A lone phenylalanine, set on a short helix beside a proline-rich loop, is the only aromatic residue in this site on an SRPBCC family protein from Bacteroides. The binder is a nanobody, numbered sequentially along its chain rather than by an antibody convention. Nothing here comes from experiment: all structures and outcomes are predicted.

Target: MTTFESNIKQVQAPQSAVYAKLSDLNNLAQVKDRLPEHKVKNMTFDADTLSMQAPPIGTITLKIVAREPESCITFGTTSSPLPFDLQIHLSPVSDAECQLKLTINMEVNPFIKNMIQRPLQDGLEKMADLLAMIPYTQND

Starting nanobody: QVQLQESGGGLVQAGGSLRLSCAASGNPDGTAFIGWYRQAPGKEREFVAAIFRDGTAGYADSVKGRFTISRDNAKNTVYLQMNSLKPEDTAVYYCASYLDRYWGQGTQVTVSS

The predicted pose of the binder on its target:
Amino acid sequence: MTTFESNIKQVQAPQSAVYAKLSDLNNLAQVKDRLPEHKVKNMTFDADTLSMQAPPIGTITLKIVAREPESCITFGTTSSPLPFDLQIHLSPVSDAECQLKLTINMEVNPFIKNMIQRPLQDGLEKMADLLAMIPYTQND
Amino acid sequence: QVQLQESGGGLVQAGGSLRLSCAASGNPDGTAFIGWYRQAPGKEREFVAAIFRDGTAGYADSVKGRFTISRDNAKNTVYLQMNSLKPEDTAVYYCASYLDRYWGQGTQVTVSS
Repeated sequence: MTTFESNIKQVQAPQSAVYAKLSDLNNLAQVKDRLPEHKVKNMTFDADTLSMQAPPIGTITLKIVAREPESCITFGTTSSPLPFDLQIHLSPVSDAECQLKLTINMEVNPFIKNMIQRPLQDGLEKMADLLAMIPYTQND
Repeated sequence: QVQLQESGGGLVQAGGSLRLSCAASGNPDGTAFIGWYRQAPGKEREFVAAIFRDGTAGYADSVKGRFTISRDNAKNTVYLQMNSLKPEDTAVYYCASYLDRYWGQGTQVTVSS
């Protein structure tokens, strides 16, 4: 089992607000229009799935498979050339701020890991940055 | 389920070239990346090269500059062009897919000095 992690991101919103927004894909679909188009153009959201293009791996489809209230949301691949789990970890900082970190867990041999490590790490970091941009305390 | 069939092995003099083919059939997700491995007598199977569907490729240090991996997605076939062959390249060459879960039967490459 190999784990990849993003850097920790500071989020200017309460942990509960971030969890509520991220634990329901319908909420994410509603805010997609407010995000930079070039960062989300390869992503689609359904009520219970998220699909994206992840070169060199290909098209990946994820579904929420576990929720730990306010602290963690786990996605599992439903369709991917390389199956993995993705977790969104939330930690409190104050009543108005929290921290967000992404992890990916997958089984890969060392040579495949070396081929995907840089683009996967870069993509994971970009996703963490994107999630930190979401206006969690604002619906307009 | 993916099925893989190697071909193109044979006997070649040192300094020569061979082109191996790996024809894949079955589940398209299982052919998103294909790797070549080789096993010499009395040795463990070792990685040679791998390629993703988009053409991104990687090589073992021992074959960089001499071997080139490529694919034809329309034919669902992966190729290994082996140039400047050496006697130490002698092995059974296998293609594999889907996190090394599916393997071909192998093709023998013999490089004579």

Are phenylalanine 52 to arginine and glycine 58 to aspartate, both in the binder's CDR2, predicted to enhance affinity, harm it or leave it alone? They harm it. Both add charge, but neither this candidate nor the start docks convincingly, so contacts offer no explanation.

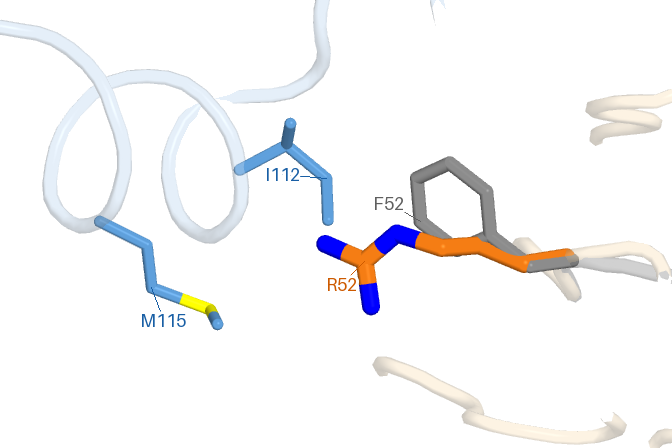
Phenylalanine 52 to arginine near target Ile112 and Met115, with the old binder laid onto the new pose, the old side chain gray, the new orange and target residues blue. Only one of the repeated predictions is pictured each time, with dashes for its possible hydrogen bonds; the discussion ignores those that don't recur across predictions.

In predicted binding, is phenylalanine 52 to asparagine with aspartate 100 to tryptophan in CDR3 an improvement or a regression? A regression. One position loses an aromatic ring and the other gains one, with still no reliable pose to interpret.

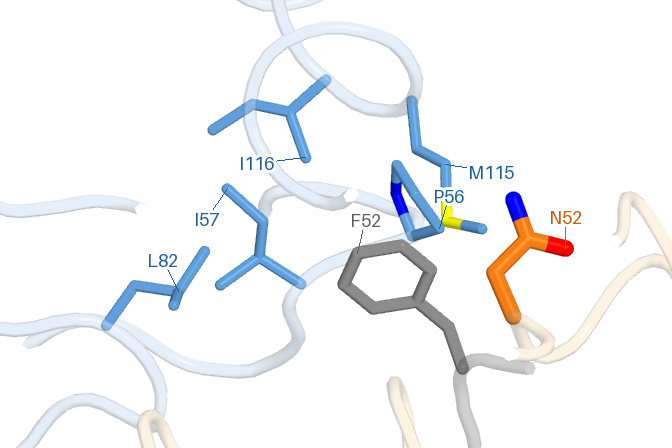
Phenylalanine 52 to asparagine, with target Pro56, Ile57, Leu82, Met115 and Ile116.

Do phenylalanine 52 to isoleucine and threonine 56 to phenylalanine, in CDR2, increase or decrease computed binding? It is about unchanged. Unlike the earlier replacements, isoleucine keeps position 52 hydrophobic, which may matter, though the docking remains uncertain.

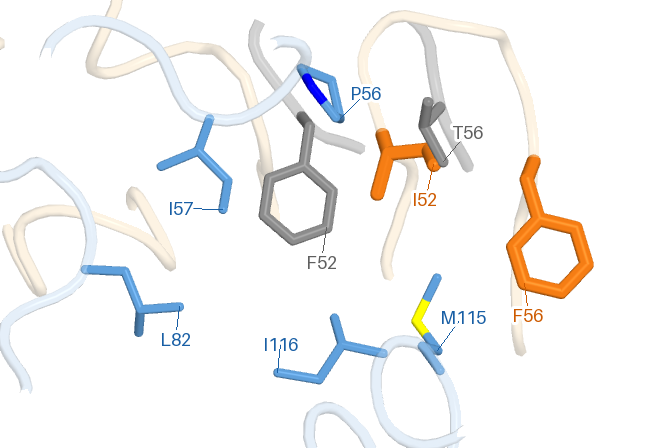
Phenylalanine 52 to isoleucine and threonine 56 to phenylalanine, with target Pro56, Ile57, Leu82, Met115 and Ile116.

Does alanine 32 to serine in CDR1, with threonine 56 to lysine, bring a predicted gain of affinity? No, a loss. Without a dependable pose the cause is unclear, and the start remains the working design.

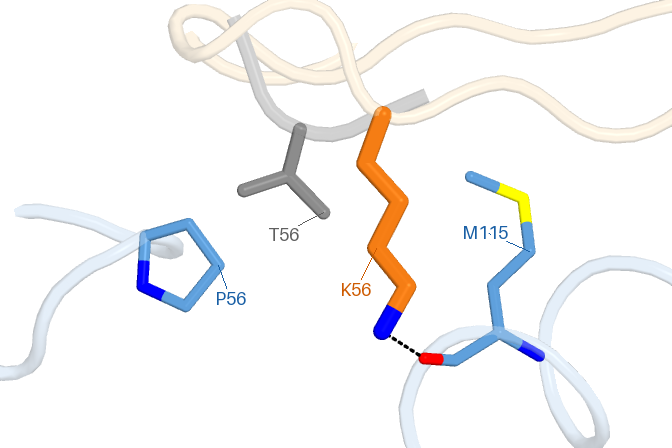
Threonine 56 to lysine, with target Pro56 and Met115.

Do glycine 30 to leucine and phenylalanine 33 to leucine, both in CDR1, make a poorer binder in the model? No, a far better one, which becomes the working design. A credible pose emerges, with binder Leu33 nestled against target Leu82 and Ile112. Its branched aliphatic side chain plausibly suits these similar neighbors. Binder Leu30 makes no consistent contact, but replacing a flexible glycine could shape the loop, so the credit cannot be divided.

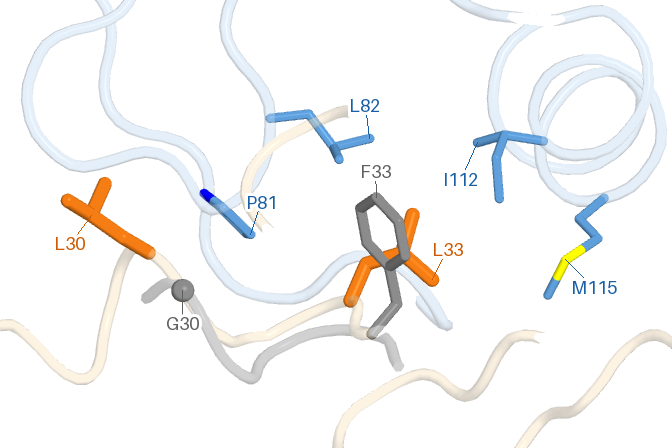
Glycine 30 to leucine and phenylalanine 33 to leucine, with target Pro81, Leu82, Ile112 and Met115.

Where does aspartate 29 to glutamate in CDR1, with aspartate 54 to serine in CDR2, rank in predicted binding? Level with the working design, which stays. Either acid at binder position 29 only grazes the target around Ser80 and Pro81. Binder Ser54 loosens the contact Asp54 has with target Pro56, at no evident net cost.

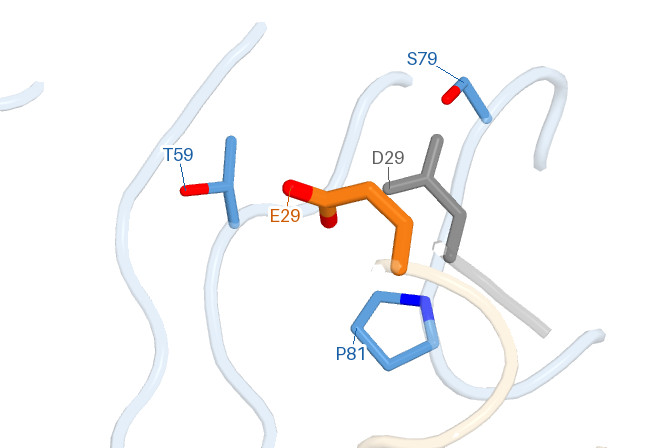
Aspartate 29 to glutamate, with target Thr59, Ser79 and Pro81.

What do threonine 56 to valine and leucine 99 to tyrosine, in CDR3, do to modelled affinity? They are detrimental. Binder Val56 keeps target Pro56 and adds Met115. Binder Leu99 lies against target Leu82 and Pro83, whereas the tyrosine meets Leu82 and Ile112 and hydrogen bonds to Asn109 and the Pro81 backbone. The binder's Phe47 and Ala60 gain helix contacts, but its Tyr37 and Asp100 lose their bonds to target Asn109. The new interactions may simply displace better ones.

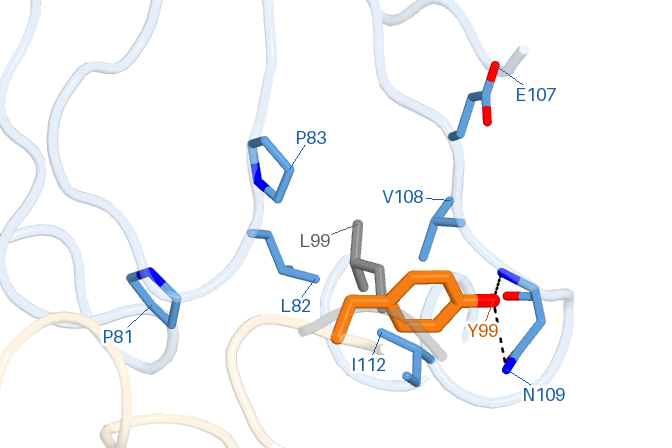
Leucine 99 to tyrosine, with target Pro81, Leu82, Pro83, Asn109 and Ile112.

Is alanine 57 to valine in CDR2, with aspartate 100 to serine, a predicted step forward or back? A long step back. Binder Ala57 brushes target Met115 and binder Asp100 hydrogen bonds to target Asn109, but the candidate has no trustworthy pose. Crowding at 57 or loss of that bond could be responsible.

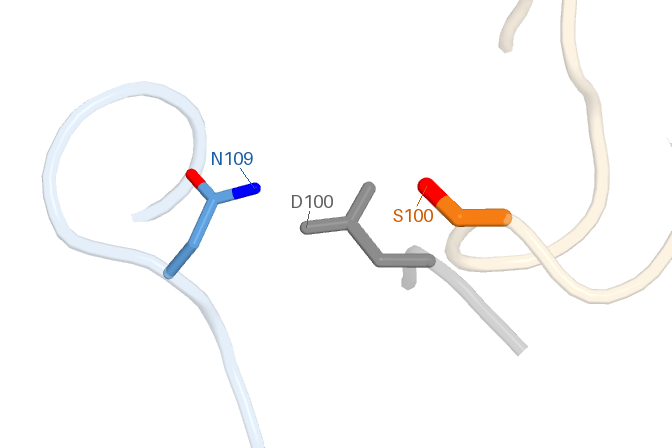
Aspartate 100 to serine, with target Asn109.

How does computed binding respond to glycine 58 to asparagine and leucine 99 to glycine? It increases, and both substitutions enter the working design. Where glycine only skims target Met115, binder Asn58 rests on it and hydrogen bonds to the backbone of target Phe111. Binder Gly99 gives up most of leucine's packing, and binder Asp100 loses its bond to target Asn109. Meanwhile CDR1 engages: binder Asn27 bonds to target Ser79, Leu30 leans on that serine, and Asp29 meets target Thr59. Removing bulk at 99 may let the nanobody settle differently.

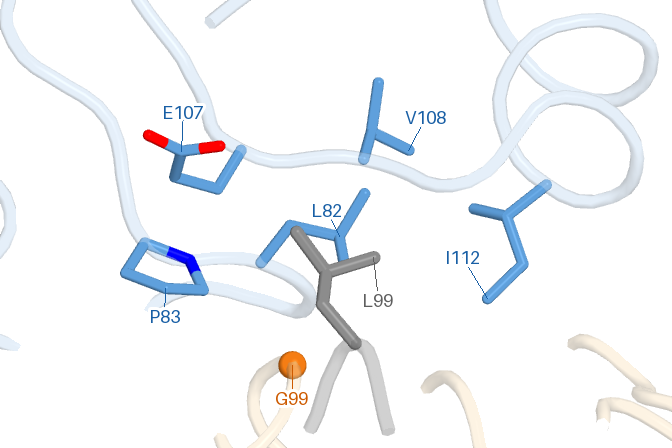
Leucine 99 to glycine, with target Leu82, Pro83, Glu107, Val108 and Ile112.

Is affinity expected to rise with leucine 30 to phenylalanine and tyrosine 98 to tryptophan in CDR3? No, it falls. Binder Tyr98 hydrogen bonds to target Thr77, backbone included, and lies over Ser80, Leu82 and Pro83. Tryptophan retains much of the packing but, lacking the hydroxyl, trades Thr77 for a bond to the Ser80 backbone. Binder Phe30 only grazes target Ser79, and the binder's Asn27 and Asp29 lose their holds. The larger rings seem to fit this edge less well.

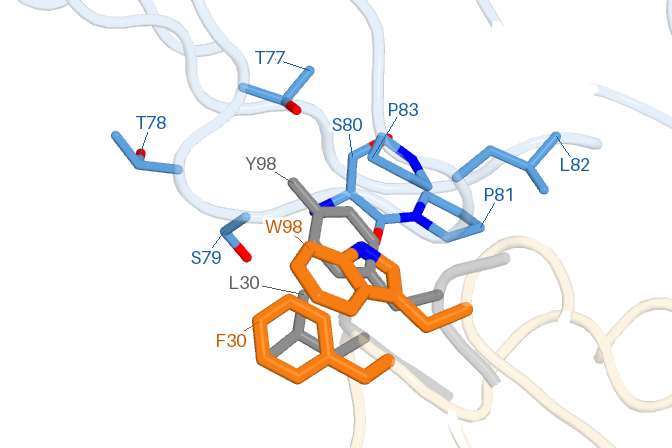
Leucine 30 to phenylalanine and tyrosine 98 to tryptophan, with target Thr77 through Pro83.

Do tyrosine 59 to tryptophan in CDR2 and glycine 99 to glutamine give a weaker predicted binder? Yes. Either ring at binder position 59 hardly reaches target Phe111. Binder Gln99 gains packing on target Pro83 and Val108 and a bond to the Glu107 backbone, yet the contacts of binder Asn27, Asp29 and Leu30 disappear. As with leucine and tyrosine, a side chain at 99 may keep CDR1 from seating.

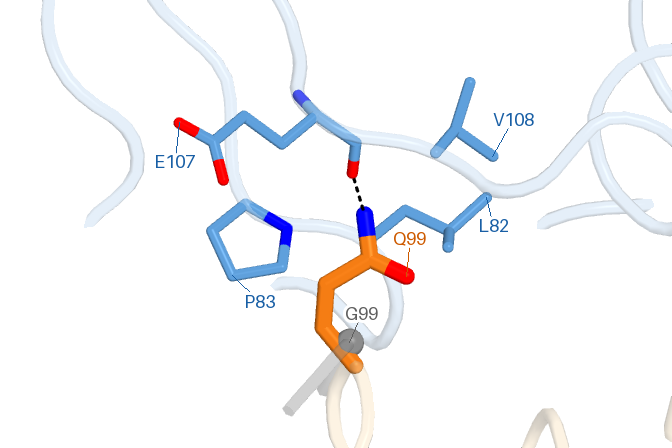
Glycine 99 to glutamine, with target Leu82, Pro83, Glu107 and Val108.

How does aspartate 54 to alanine with asparagine 58 to arginine rank against the working design in modelled binding? Far below it. Binder Arg58 still lies on target Met115 but loses the bond to the Phe111 backbone. Binder Ala54 recedes from target Pro56, and binder Asn27 releases target Ser79. Since an earlier candidate tolerates serine at 54, arginine is the likelier culprit.

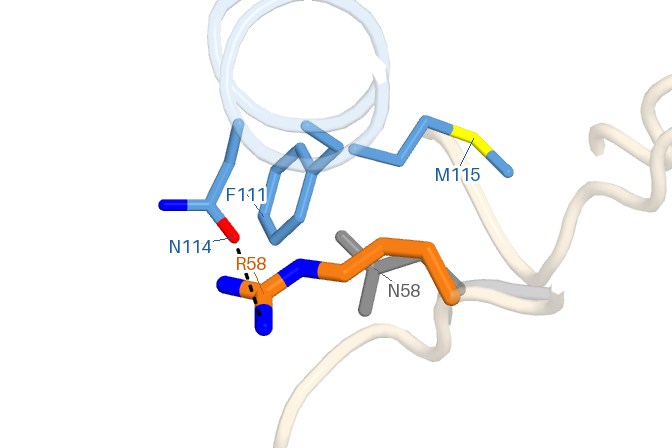
Asparagine 58 to arginine, with target Phe111, Asn114 and Met115.

Are leucine 30 to isoleucine and alanine 57 to leucine expected to help or hurt affinity? They hurt it severely. Binder Leu30 sits on target Ser79 and binder Ala57 skirts target Met115, but the candidate no longer docks reliably. Valine at 57 also accompanies a lost pose, suggesting little room there, although isoleucine's branching near the backbone could disturb CDR1.

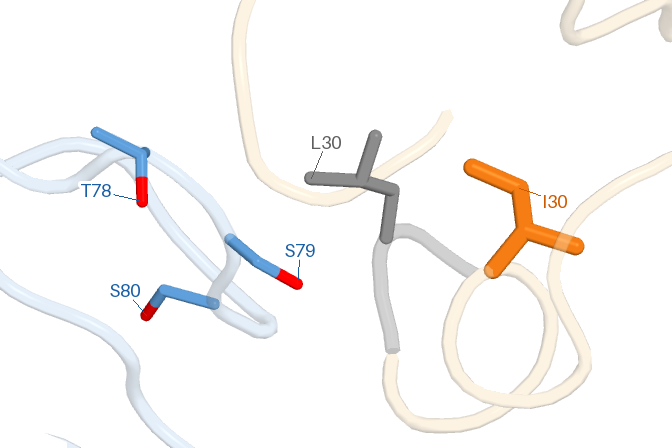
Leucine 30 to isoleucine, with the candidate laid onto the earlier design's pose beside target Thr78, Ser79 and Ser80.

For predicted binding, is aspartate 29 to glutamate with asparagine 58 to glycine an improvement or a regression? A regression. Binder Glu29 keeps target Thr59, while binder Gly58 forfeits the bond to target Phe111 and most contact with Met115. Binder Asp100 regains target Asn109, but binder Asn27 loses target Ser79. Glutamate appears harmless earlier, so this points toward the value of Asn58, without isolating it.

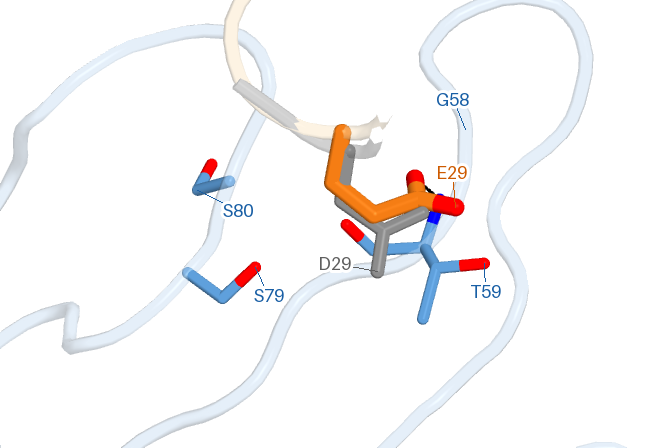
Aspartate 29 to glutamate, with target Gly58, Thr59, Ser79 and Ser80.

Do tyrosine 98 to alanine and arginine 101 to valine, both in CDR3, raise or lower computed binding? They lower it. Binder Ala98 loses the bonds to target Thr77 and most of the loop packing, while binder Val101 scarcely reaches the target Pro83 that arginine covers. Binder Leu30 also leaves target Ser79. A new backbone bond between binder Gly99 and target Pro81 apparently cannot compensate.

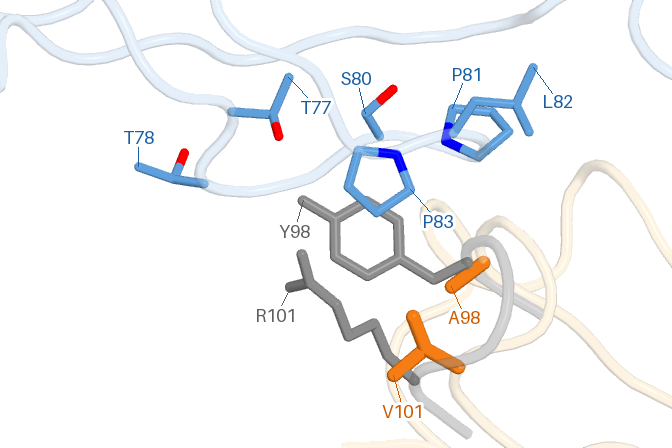
Tyrosine 98 to alanine and arginine 101 to valine, with target Thr77, Thr78 and Ser80 through Pro83.

The best design overall carries glycine 30 to leucine, phenylalanine 33 to leucine, glycine 58 to asparagine and leucine 99 to glycine. It is predicted to bind far better than the start, with moderate confidence in its interface.

Final nanobody: QVQLQESGGGLVQAGGSLRLSCAASGNPDLTALIGWYRQAPGKEREFVAAIFRDGTANYADSVKGRFTISRDNAKNTVYLQMNSLKPEDTAVYYCASYGDRYWGQGTQVTVSS

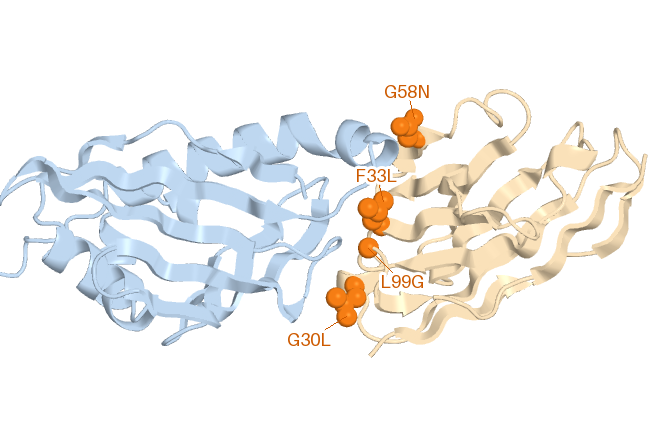
The final complex, with the target pale blue, the binder pale orange and side chains that differ from the start as orange spheres.

The predictions favor hydrophobic cover for the target's helix and neighboring surface: binder Leu33 on target Leu82 and Ile112, binder Phe47 on target Phe111 and Ile112, and binder Phe52 on target Ile57, Met115 and Ile116. They also favor well-placed, neutral hydrogen bonding groups: binder Asn58 at the target's Phe111 backbone, Tyr37 at target Asn109, Asn27 at target Ser79, and Tyr98 at target Thr77, its ring covering the proline-rich loop beside binder Arg101. Leucine is the preferred binder residue at 30, alanine at 57 and glycine at 99.

Because substitutions come in pairs, these preferences are inferences. The predictions argue against charge at binder position 58, polar replacements at 52, bulk at 57 or 99, replacing Tyr98, and new contacts that come at the expense of established ones.